How does a small protein grip a surface that mixes greasy leucines and valines with charged arginines and carboxylates? That is the problem posed by this site on a LysR family transcriptional regulator from Actinomycetes. Our binder has two helices and 63 residues. All structures and effects on binding here come from computer prediction, not from the bench.

Target: MDLNLLKGLDALLEHRSVQDAAAQLGLTQPAVSRILARLRTATGDAILVRAGREMVPTGRALELRDEVRDLVARAESVLAPRRRPRSCDVVARVHRPLPRRVPVGGRADPRTDGG

Starting binder: SYKDRLREVKGALESFQARLKDAIIAKARRRGELGSPRTKENLRVHREASDALLARFDRALAQ

A model of the two together, with the target as the first chain:
């Protein structure tokens, strides 16, 4: 199950409409219909069924709803593009009190600090 | 920590993907289609899509 399928499931359960889910996702209605078909295969469930002029979630789809929304939100939060420089860090230094410079070669070279 | 959050979300996705795989198998078993070409294709597509998503997490963890 990929992230686009999970996002498609979330949108379909929120809007209960292929058309409205397609608008939210920026996809065509045929593309969302294919997502729904793949979701039905992957879950073994109809997900949305026609009830008169409306589409309604199945009971199993409703059971999955909160978990899918949580997974999508969490995955998007941790996979969102970020400017990397602020996320590197200094905190790891606290747990490993290394010297002020990398000790390589076994001994310091006085020539670089002769100044 | 960011990498701890990546691992936590990856684990939750793995568990969810495993449950969906089990649902594919359970549906196929009920229909007498467990070894059919259709079921094999569905499991293959599920696995490939699942692996592709998890690989995004692995790439992020490697940075």
């Amino acid at each position: 199950m990929d992230l686009n399928l999970l996002k498609g499931l979330d949108a379909l359960l929120e809007h209960r409409s292929v058309q409205d889910a397609a608008a939210q996702l920026g996809l065509t209605q045929p593309a969302v219909s294919r997502i729904l078909a793949r979701l039905r295969t992957a879950t073994g469930d109809a997900i949305l069924v026609r009830a008169g002029r409306e589409m309604v979630p199945t009971g199993r789809a409703l059971e999955l709803r909160d978990e899918v929304r949580d997974l999508v939100a969490r995955a998007e939060s941790v996979l969102a593009p970020r400017r990397r420089p602020r996320s590197c860090d200094v905190v790891a230094r606290v747990h490993r009190p290394l010297p002020r410079r990398v000790p390589v070669g076994g001994r310091a070279d006085p020539r670089t600090d002769g100044g | 920590s960011y990498k701890d959050r990546l691992r936590e979300v990856k684990g939750a996705l793995e568990s969810f993907q495993a449950r969906l795989k089990d649902a594919i198998i359970a549906k196929a078993r009920r229909r007498g289609e467990l070894g059919s070409p259709r079921t094999k294709e569905n499991l293959r597509v599920h696995r490939e899509a699942s692996d592709a998503l998890l690989a995004r997490f692995d790439r992020a963890l490697a940075q």

Mutations are always in the binder. Each candidate is built on, and compared with, the best design so far, called the reference.

In helix 1, binder Y2 packs on target V78 and hydrogen-bonds to its backbone, while binder R19 forms a salt bridge with target E67. Does Y2Q/R19V weaken or strengthen the association?

Prediction: It weakens it greatly. Glutamine keeps the hydrogen bond but not the packing, and valine cannot pair with a carboxylate. Either loss could matter, and several helix 2 contacts disappear too.

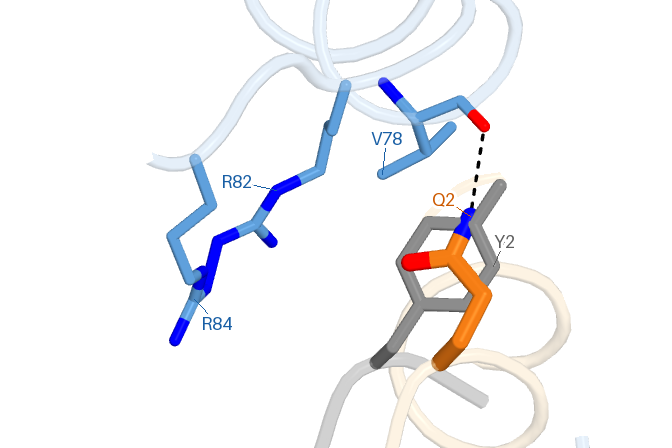
Y2Q near target V78, with the old side chain gray, the new one orange and target residues blue. The close-ups each come from a single predicted structure, whose polar contacts are dashed; some don't hold up in repeat predictions, and the text doesn't count them.

Binder R5 rests on target V78, and binder K27 on target G44. What's the verdict on R5I/K27L?

Prediction: Unfavourable, with weaker binding. Both replacements keep the same partners, so the contacts don't explain the decline.

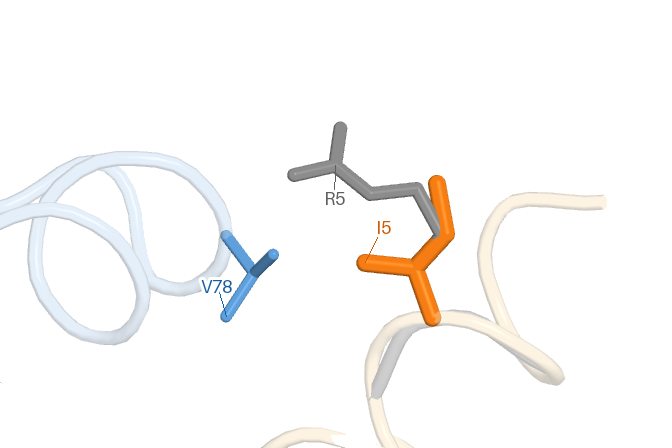
R5I beside target V78.

Binder V9 sits against target R74, A75 and V78, and binder L53, in helix 2, against target D2. Does V9A/L53V raise, lower or preserve binding?

Prediction: It lowers it sharply, and the binder finds no reliable placement. Trimming valine may leave a hydrophobic gap, though V53, a poorer helix former than leucine, could also contribute.

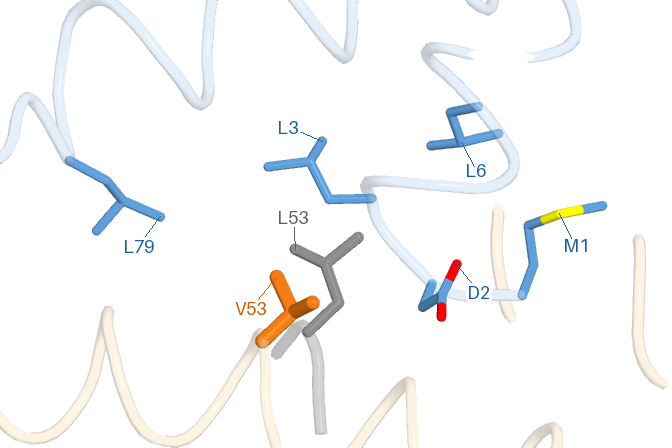
L53V near target D2 and L3.

Binder A12 only grazes target L71 and R74, whereas binder F57 lies on target A75, V78 and L79. Is the association weaker or stronger with A12G/F57Y?

Prediction: Much weaker, with no trustworthy arrangement of the complex. Glycine may loosen helix 1, and tyrosine may bring a hydroxyl into greasy surroundings.

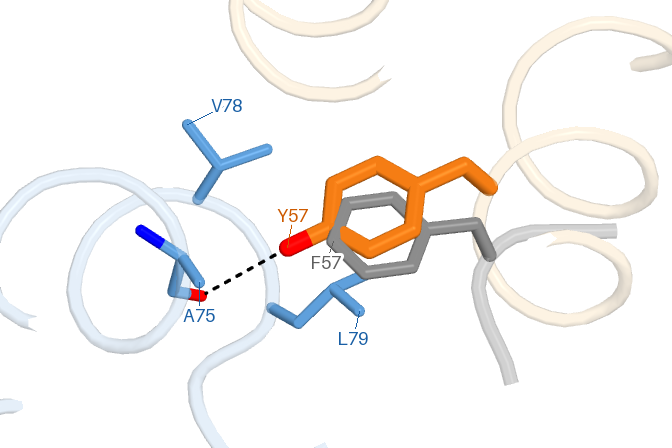
F57Y with target A75, V78 and L79.

Binder R5 contacts target V78, binder A49 meets target M1 and D2, and binder L53 also meets that aspartate. How should we judge R5E/A49S/L53A?

Prediction: Favourable, as binding improves, making this the reference. All three keep their partners, and S49 adds a hydrogen bond to the target's M1 backbone. Binder R56 reaches target L3, although binder L13 and F57 each lose a contact. Smaller A53 may let helix 2 settle closer, but no mutation can be credited alone.

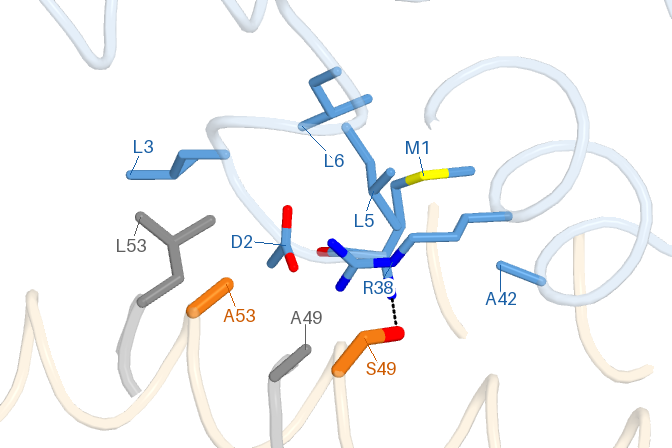
A49S/L53A near target M1, D2 and L3.

Binder I24 leans on target T43, and binder N42 skims target T41 and G44. Does binding rise, fall or hold with I24L/N42S?

Prediction: It rises, and both mutations carry forward. L24 makes only glancing contact, but S42 packs on target T41 and hydrogen-bonds to its backbone. A short polar side chain plausibly fits this helix end well.

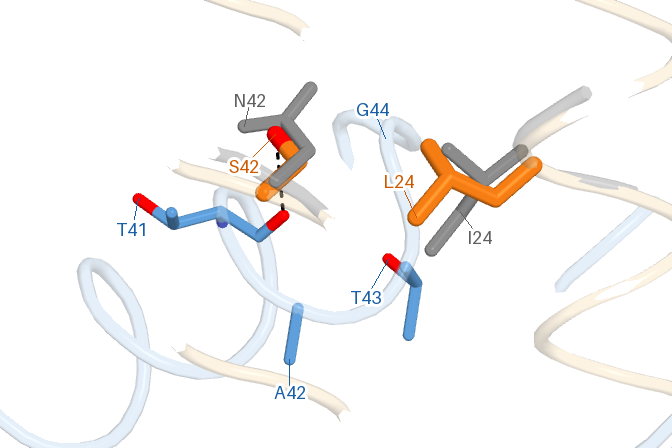
I24L/N42S alongside target T41 through G44.

Binder E5, V9 and F57 together cover target R74, A75, V78 and L79. Does E5K/V9I/F57H loosen or tighten the association?

Prediction: It loosens it severely, leaving the binding geometry uncertain. Isoleucine may crowd the patch, histidine may be too polar for it, and lysine reverses a charge. We cannot separate these effects.

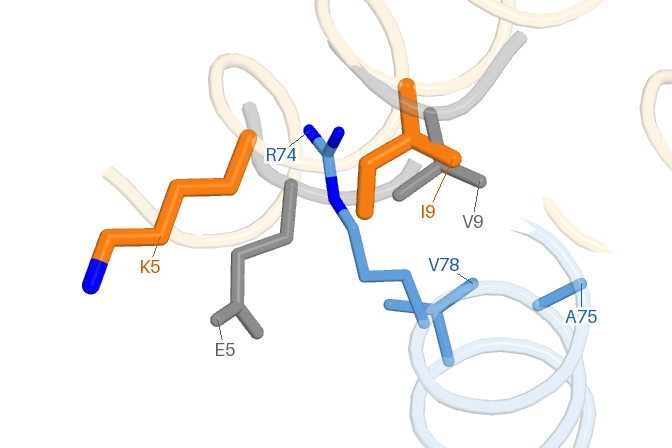
V9I/E5K near target R74, A75 and V78.

Binder L20 packs against target M1 and L64, and binder S49 against target M1 and D2. What do we make of L20E/S49N?

Prediction: Unfavourable, since binding weakens. N49 retains its contacts and adds target L5, but E20 merely brushes its neighbours. Putting a carboxylate where leucine covered greasy side chains is the likelier cost.

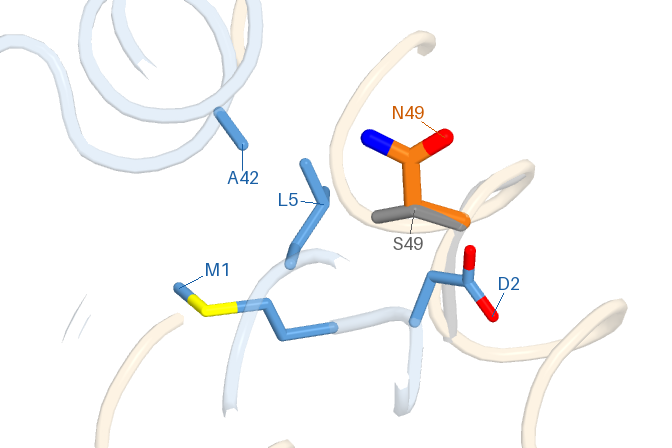
S49N among target M1, D2 and L5.

Binder Q17 hydrogen-bonds to the target's M1 backbone, and binder E41 hardly reaches target T41. Is binding raised, lowered or preserved by Q17F/E41R?

Prediction: Raised, so this becomes the reference. F17 has no consistent partner, and binder L20 and S50 lose their links to target M1. However, R41 packs on target T41, binder H46 engages target A42, and binder L13 regains target L71. These gains may outweigh the losses.

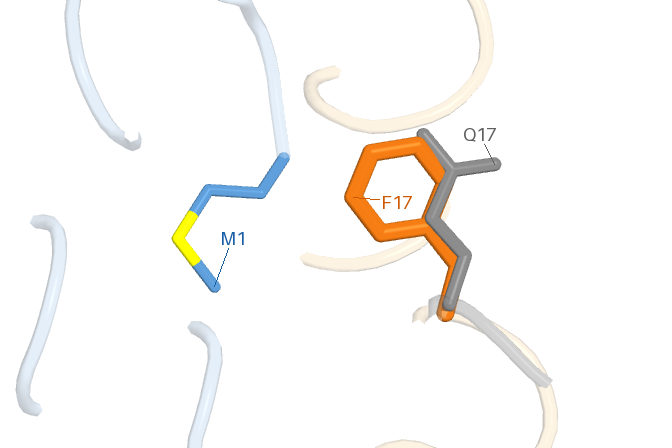
Q17F near target M1.

Binder E8 and A23 lightly touch target R74 and R60, respectively, and binder F17 has no regular contact. Does E8M/F17K/A23V weaken or strengthen the association?

Prediction: It weakens it greatly. The mutated positions stay just as marginal, yet binder L13, R41 and F57 each lose packing. Local contacts don't explain why.

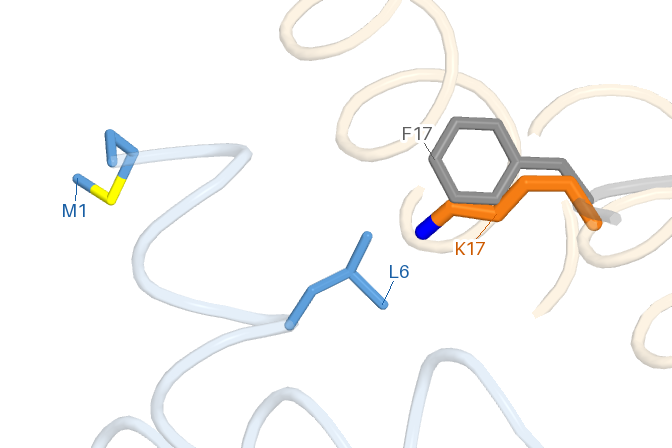
F17K near target M1 and L6.

Binder L6 packs on target V78, binder K27 hydrogen-bonds to the target's G44 backbone, and binder V45 nestles against target R38, T41 and A42. What's the verdict on L6A/K27R/V45I?

Prediction: Unfavourable, with reduced binding. R27 and I45 maintain their contacts, but A6 scarcely reaches target V78, and binder V9 loses it too. Poorer coverage of that valine is a plausible cause.

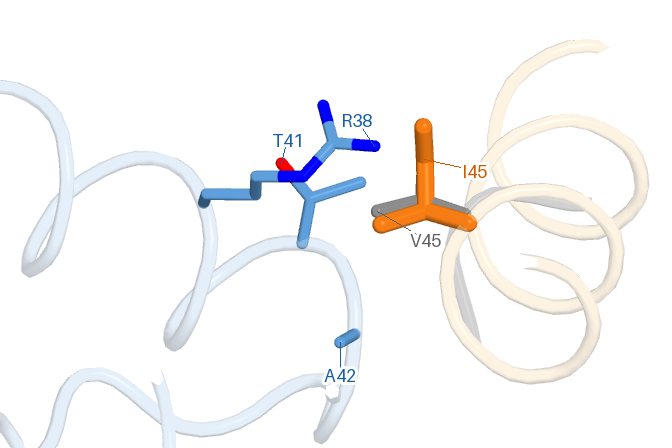
V45I against target R38, T41 and A42.

Binder E5 now just brushes target V78, while binder L6 lies against it. Does E5N/L6F raise, lower or preserve binding?

Prediction: It lowers it. N5 stays peripheral and F6 extends to target L79, but binder Y2 loses both its packing and its hydrogen bond at target V78. The larger ring may displace the tyrosine.

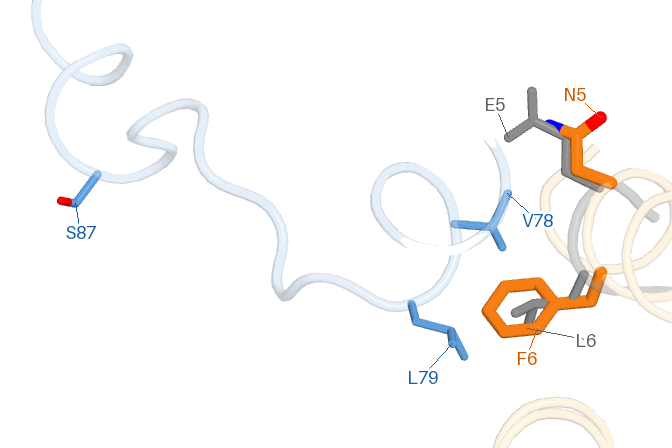
L6F/E5N near target V78 and L79.

Binder V45 contacts target R38, T41 and A42, and binder H46 both packs on that alanine and hydrogen-bonds to its backbone. Is the association weaker or stronger with V45A/H46F?

Prediction: Far weaker. A45 has no lasting contact, and F46 packs without the hydrogen bond. Binder R41 also leaves target T41, and binder E48 loses its salt bridge to target R38, suggesting that these contacts support one another.

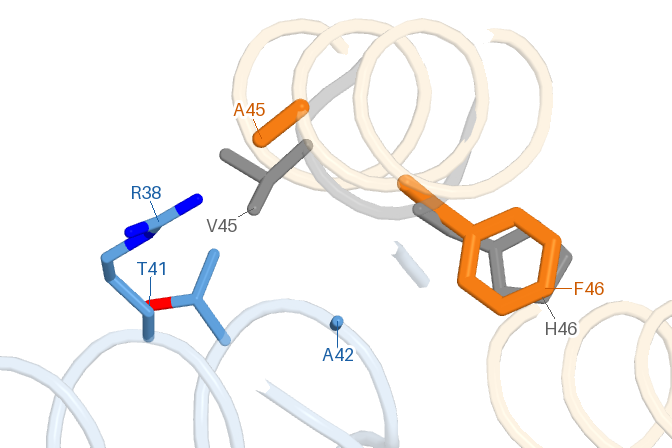
V45A/H46F with target R38, T41 and A42.

Binder L13 rests on target L71, and binder R19 pairs with target E67. How does L13W/R19H fare?

Prediction: Unfavourably, as binding declines. W13 adds contacts with target L6 and A75 and a hydrogen bond to the target's L71 backbone. H19 trades the salt bridge for a hydrogen bond to target R60, and binder V9, H46 and F57 each lose a contact. The missing charge pair or tryptophan's bulk could be responsible.

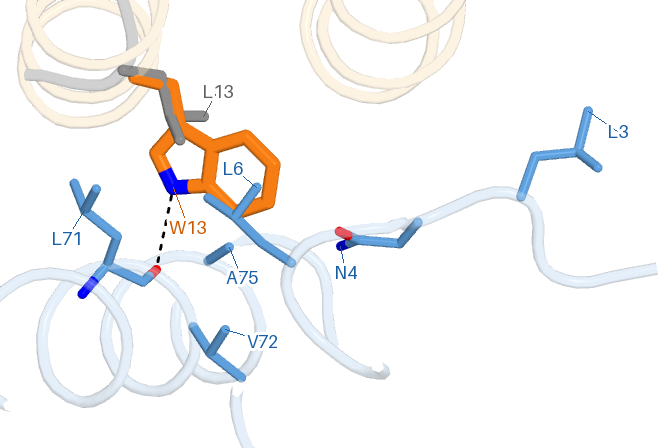
L13W among target L6, L71 and A75.

Binder A23 grazes target R60, and binder A53 fits against target D2 and L3. Does binding rise, fall or hold with A23E/A53R?

Prediction: It falls. E23 gains a salt bridge to target R60, but R53 loses target L3, and binder R56 ends up near the similarly charged target K7. Crowding and repulsion may outweigh the new pair.

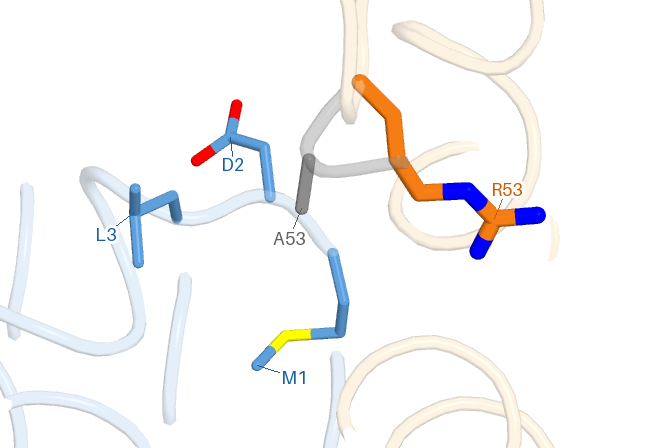
A53R near target D2 and L3.

Binder S42 hydrogen-bonds to the target's T41 backbone, while binder A53 touches target D2 and L3. Does S42L/A53Y weaken or strengthen the association?

Prediction: It weakens it markedly. L42 loses the hydrogen bond, and Y53 keeps only target L3. Binder R41, V45 and H46 all shed packing, although binder E8 pairs with target R74. The bulkier side chains may push helix 2 out of position.

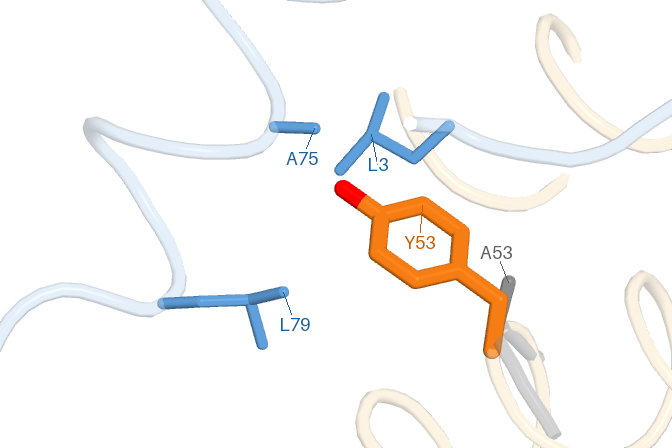
A53Y near target L3, A75 and L79.

The best design overall carries R5E/Q17F/I24L/E41R/N42S/A49S/L53A. Its interface is modelled with confidence, and it is predicted to bind far better than the starting design.

Final binder: SYKDELREVKGALESFFARLKDALIAKARRRGELGSPRTKRSLRVHRESSDAALARFDRALAQ

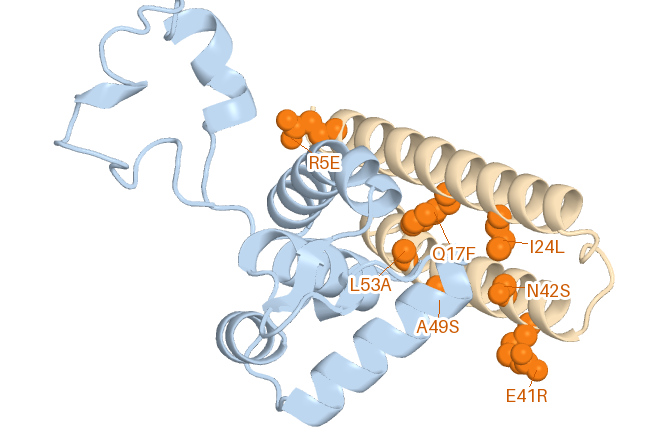
The final complex, with the target pale blue, the binder pale orange and mutated side chains as orange spheres.

So what does this target want? Because mutations came in groups, each preference is an inference. The predictions favor closely fitted hydrophobic cover from target L64 to L79, supplied by binder Y2, L6, V9, L13, F16, L20 and F57. They favor salt bridges from binder R19 to target E67 and from binder E48 to target R38. Around target T41 and A42, they favor packing by binder R41 and V45, with small S42 and polar H46 hydrogen-bonding to the backbone. Against target D2 and L3, they favor a small residue at binder position 53.

The predictions argue against resizing binder L6 or V9, putting polar groups at binder positions 20 or 57, and adding bulk at 42 or 53. Above all, they discourage gaining a new contact at the expense of its neighbours.